# Fitting a nanobody to a PTS IIA protein

Our starting design is a nanobody whose binding loops sit against a largely hydrophobic face of its target, a glucose-family PTS system IIA component from Bacillota.

Target: MLKIFKRTKEDEVYSPVAGTCIKIEDVKDQMFANKLLGDGIAILPSKETIYAPIDGQLIMLANTKHAFGIKNKRGLEILVHVGLDSVKLKGKGFTVYKELHEHVRKGEAILSFDQALFEQEQIDMTVLIIITSKSVITHKTYGQVSSAHNIMKIAL

Starting nanobody: QVKLQESGGGLVQPGESLTLSCAVSVRLSILRGMGWYRQAPGKQREMVASILHTGNTNYLDSVKGRFTVSRDNTKNTVKLQMNSLKPEDTAIYYCNAFELTDFEPKGYWGQGTQVTVSS

The binder's CDR3 loop makes most of the contact: F98 and L100 rest on target L37, while F103 nestles among target M60, L61, A62, A67 and L79. CDR2 reaches target L36 and the stretch from T132 to K134. Numbering is sequential along each chain.

All structures and binding effects here are computed, so treat them as plausible guesses rather than measurements. Each trial mutates the baseline, the best design so far.

## Trial 1: R32->I and F98->Y

Q: Binder R32 grazes target L37 and T132, while binder F98 lies against target L36 and L37. True or false: the double mutant is predicted to bind less tightly than the baseline.

A: False; predicted binding is roughly equal, so the baseline stays. The mutant cannot be placed reliably on the target, leaving no contacts to interpret.

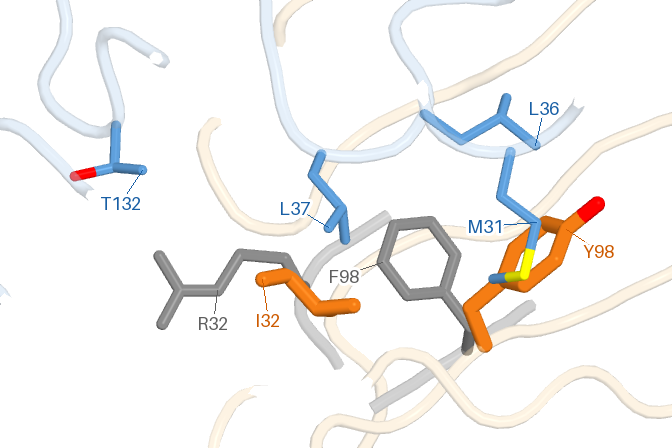
R32->I and F98->Y near target M31, L36, L37 and T132, with old side chains gray, new ones orange and target residues blue. Throughout, dashed lines are the polar contacts of just the one model drawn; the text counts only contacts that most of the models share.

## Trial 2: G33->S and H53->N

Q: Binder G33 has no stable contact, and H53 hydrogen-bonds to the backbone of target T132. Are these mutations positive, negative or null for predicted affinity?

A: Positive, most likely, and both enter the baseline. S33 touches target L36 and hydrogen-bonds to its backbone. N53 lets go of target T132, which now bonds to binder R32. Either mutation could be responsible.

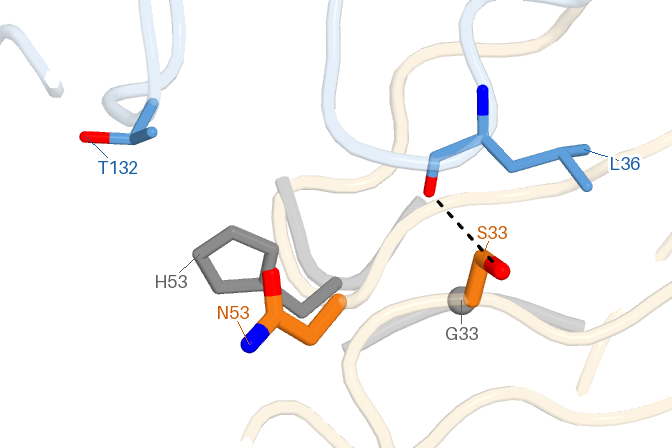
G33->S and H53->N with target L36 and T132.

## Trial 3: R32->K

Q: Binder R32 now hydrogen-bonds to the backbone of target L37 and T132. True or false: lysine makes a weaker predicted binder.

A: True, it is modelled as weaker, and R32 stays. Lysine only brushes target L36. The charge is unchanged, so arginine's longer reach and forked hydrogen-bonding tip probably matter.

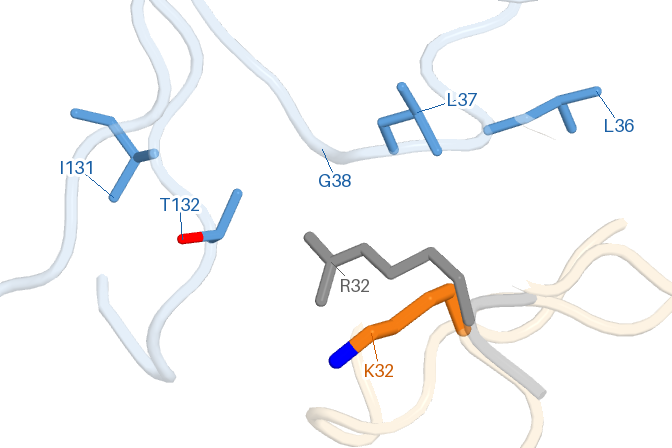
R32->K beside target L36, L37 and T132.

## Trial 4: L100->Y

Q: Binder L100 rests on target L37. True or false: tyrosine would cost some predicted binding.

A: False; the predicted gain is large, and Y100 joins the baseline. It keeps target L37 and also reaches L79. The bigger side chain likely covers more hydrophobic surface, outweighing hydrogen bonds lost at binder S33 and D102.

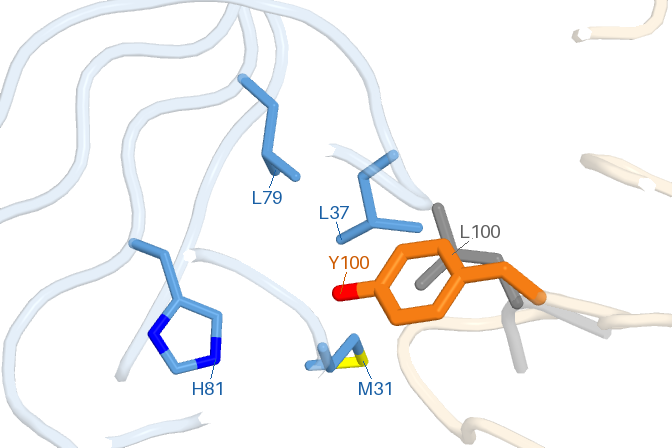
L100->Y among target M31, L37, L79 and H81.

## Trial 5: S33->R and F98->Y

Q: Binder S33 touches target L36, and binder F98 covers target M31, L36 and L37. Is this variant predicted to bind more tightly?

A: No, far less tightly in the prediction, so the baseline holds. No reliable bound structure emerges. Arginine may crowd target L36, but there are no contacts to confirm that.

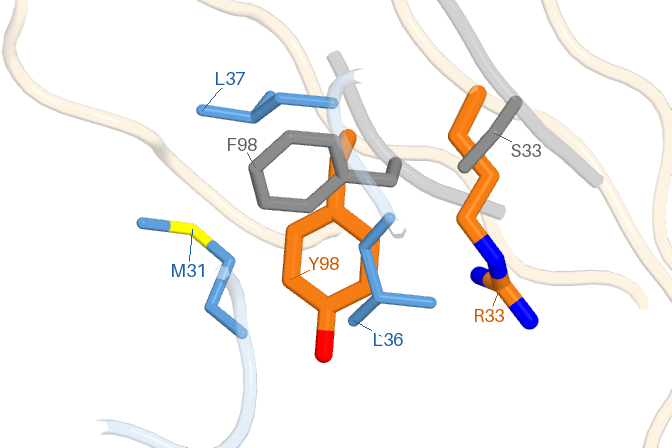
S33->R and F98->Y near target M31, L36 and L37.

## Trial 6: T54->Q and F103->L

Q: Binder T54 meets target S133 and K134, while binder F103 fills the patch around target M60. Could these mutations boost predicted binding?

A: No, they likely reduce it, and neither is kept. Q54 retains both neighbours, but L103 loses target L61 and L79. The missing ring is a plausible cause, though Q54 may contribute.

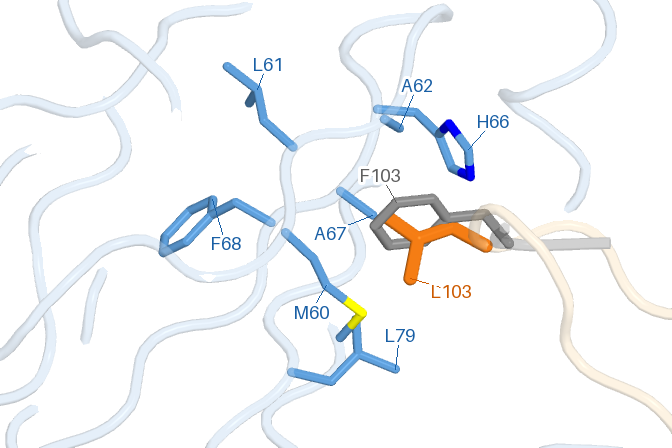
F103->L among target M60, L61, A62, A67 and L79.

## Trial 7: N56->Y

Q: Binder N56 hydrogen-bonds to the backbone of target S135. True or false: the tyrosine variant is expected to bind less tightly.

A: False; expected binding is about equal, and the baseline stands. Y56 lies against target K35 and D39 instead, perhaps an even trade for the hydrogen bond.

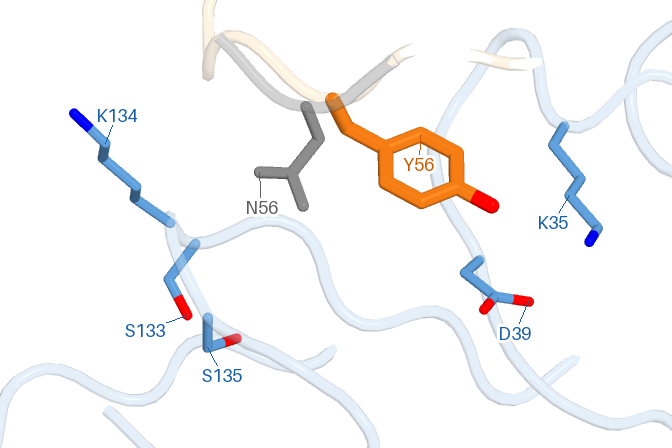
N56->Y with target K35, D39 and S135.

## Trial 8: Y100->M and F103->N

Q: Binder Y100 spans target L37 and L79, and binder F103 occupies the adjoining hydrophobic patch. How does replacing both rate for predicted affinity?

A: Strongly negative, most likely, so both rings stay. M100 keeps only target L37, and binder N103 only target M60. Neither reaches target L79, suggesting that lost hydrophobic coverage is the problem.

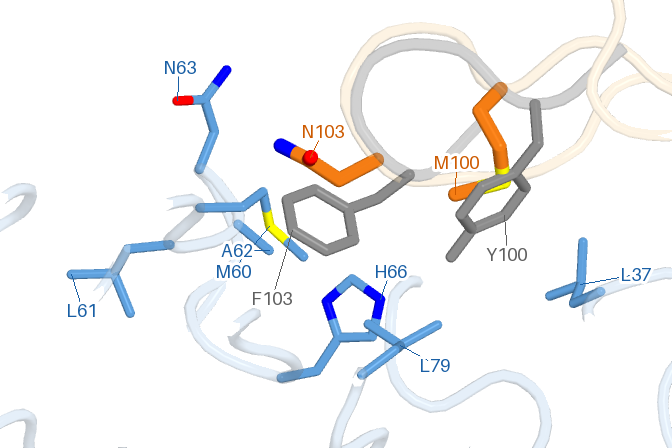
Y100->M and F103->N near target L37, M60 and L79.

## Trial 9: S33->D

Q: Binder S33 sits against target L36. True or false: aspartate weakens computed binding.

A: True, it is computed to be weaker, and S33 stays. D33 still touches target L36, but binder Y100 shifts from target L79 to M31. A charge beside leucine is probably unwelcome and may disturb nearby packing.

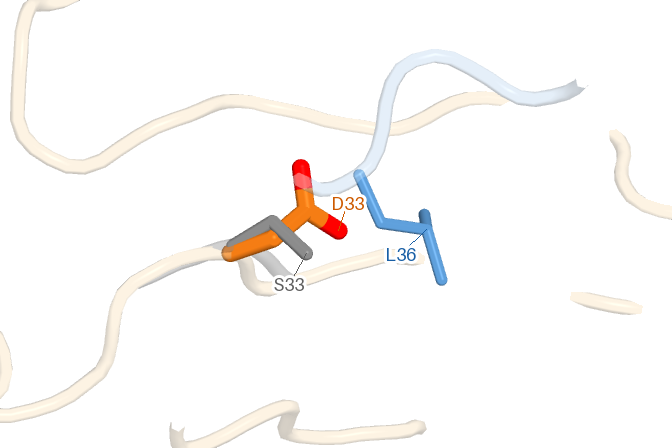
S33->D beside target L36.

## Trial 10: S33->E and F103->M

Q: Binder S33 meets target L36, and binder F103 covers the patch around target M60. True or false: these mutations would sacrifice predicted binding.

A: True, the predicted loss is large, and both are dropped. E33 still meets target L36, while binder M103 trades target L61 for F68. These modest contact changes explain little; burying a charge or losing a rigid ring could hurt.

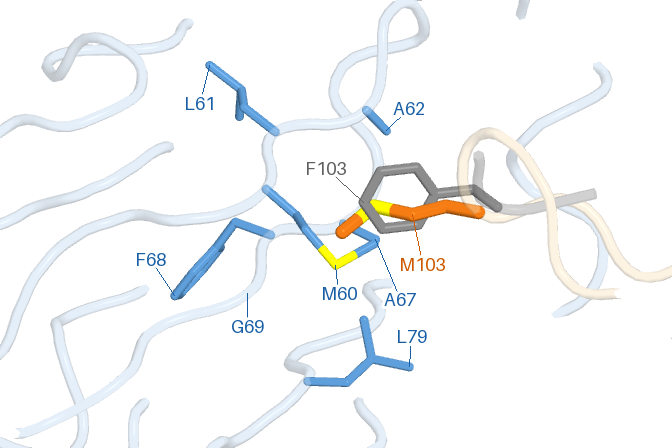
F103->M among target M60, L61, F68 and L79.

## Trial 11: S33->D and F98->Y

Q: Binder S33 and F98 share target L36, with F98 also reaching target M31 and L37. Does this variant bind more tightly in the model?

A: No, modelled binding is far weaker, and the baseline remains. Both new residues contact only target L36. The drop exceeds that of S33->D alone, suggesting that tyrosine's hydroxyl fits poorly in this nonpolar spot.

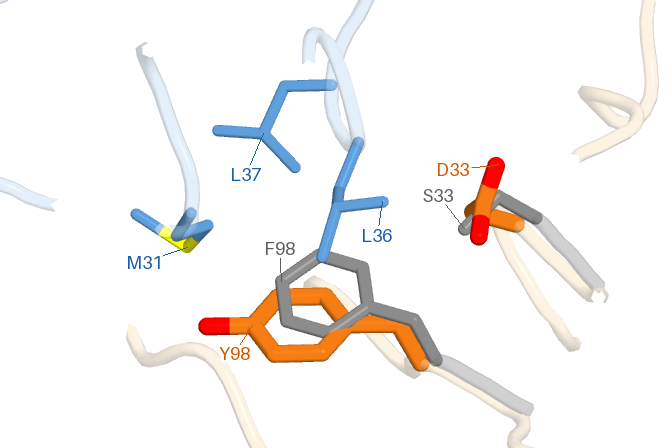
S33->D and F98->Y with target M31, L36 and L37.

## Trial 12: R32->I

Q: Binder R32 bonds to the backbone of target L37 and T132. Could isoleucine, on its own, strengthen predicted binding?

A: No, it likely cuts it sharply, so R32 stays. I32 touches target L37 but cannot make those side-chain hydrogen bonds. They were absent from the starting design, which may explain the milder result in trial 1.

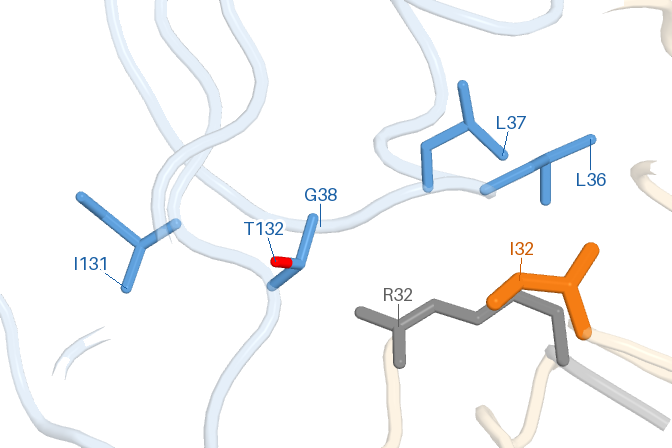
R32->I near target L36, L37 and T132.

## Trial 13: L52->T

Q: Binder L52 leans on target L36. True or false: threonine loosens predicted binding.

A: False; the prediction hardly moves, and L52 stays. T52 skims target K35, L36 and G38. Binder S33 and N58 gain hydrogen bonds to the target backbone, possibly compensating for lighter packing.

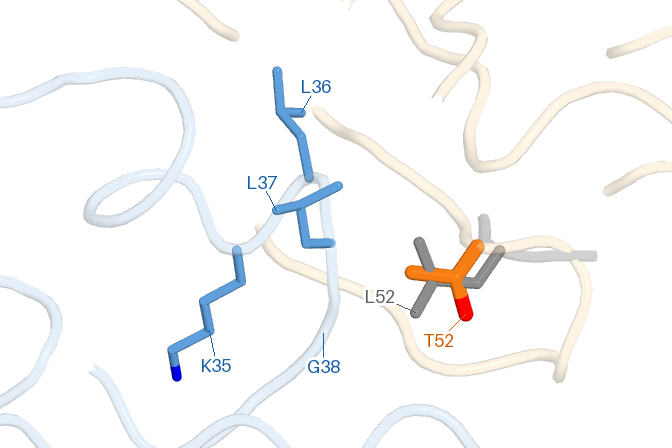
L52->T beside target K35, L36 and G38.

## Trial 14: S33->A and Y100->F

Q: Binder S33 touches target L36, and binder Y100 bridges target L37 and L79. Is removing both hydroxyls positive, negative or null for predicted affinity?

A: Null, most likely, leaving the baseline unchanged. A33 keeps target L36, and binder F100 rests on target M31 and L37. Neither hydroxyl seems essential.

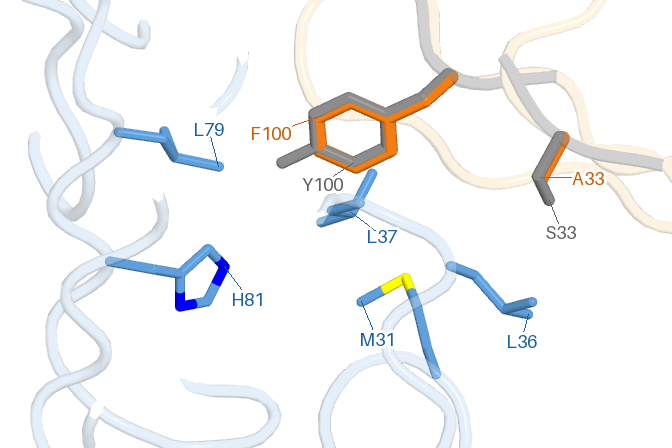
S33->A and Y100->F among target M31, L36, L37 and L79.

## Trial 15: N56->I and G107->Q

Q: Binder N56 bonds to the backbone of target S135, while binder G107 has no lasting contact. True or false: this pair makes a weaker predicted binder.

A: False, it is predicted to be stronger and becomes the baseline. I56 grazes target S135, and binder Q107 brushes target L36. Such faint contacts neither explain the gain nor show which mutation provides it.

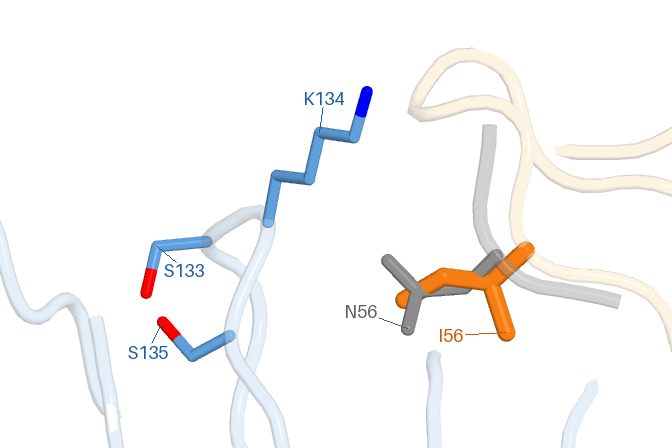
N56->I near target S133, K134 and S135.

## Trial 16: L52->A and N58->G

Q: Binder L52 now skims target K35, L36 and G38, and binder N58 rests on target K35. True or false: trimming both would cost predicted binding.

A: True, the predicted cost is heavy, and neither is kept. Both positions lose contact, and binder R32 loses its bond to target T132. Together, the original side chains may help seat the binder.

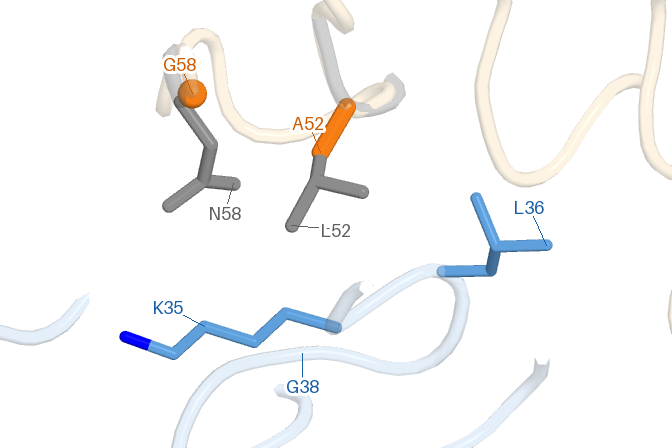
L52->A and N58->G with target K35, L36 and G38.

## What this target wants

The best design comes from trial 15 and carries G33->S, H53->N, N56->I, L100->Y and G107->Q. It is predicted to bind far better than the start, with a confidently modelled interface.

Final nanobody: QVKLQESGGGLVQPGESLTLSCAVSVRLSILRSMGWYRQAPGKQREMVASILNTGITNYLDSVKGRFTVSRDNTKNTVKLQMNSLKPEDTAIYYCNAFEYTDFEPKQYWGQGTQVTVSS

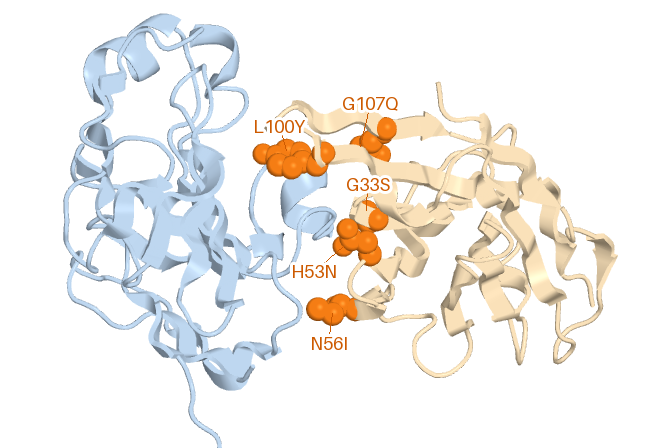
The final complex, with the target pale blue, the binder pale orange and the mutated side chains as orange spheres.

The predictions favor an aromatic core in the binder's CDR3: phenylalanine at 98 over target M31, L36 and L37, tyrosine or perhaps phenylalanine at 100 against target L37, and phenylalanine at 103 between target M60 and L79. In CDR1, they favor arginine at 32 to hydrogen-bond with the target backbone, and a small, uncharged residue at 33 beside target L36. Binder positions 52 and 56 appear more tolerant.

On the binder side, the predictions argue against a charge at 33, a hydroxyl at 98, replacing R32 once its hydrogen bonds form, and trimming 52 and 58 together. They also lean against removing the ring at 103, although every such mutation comes paired with another.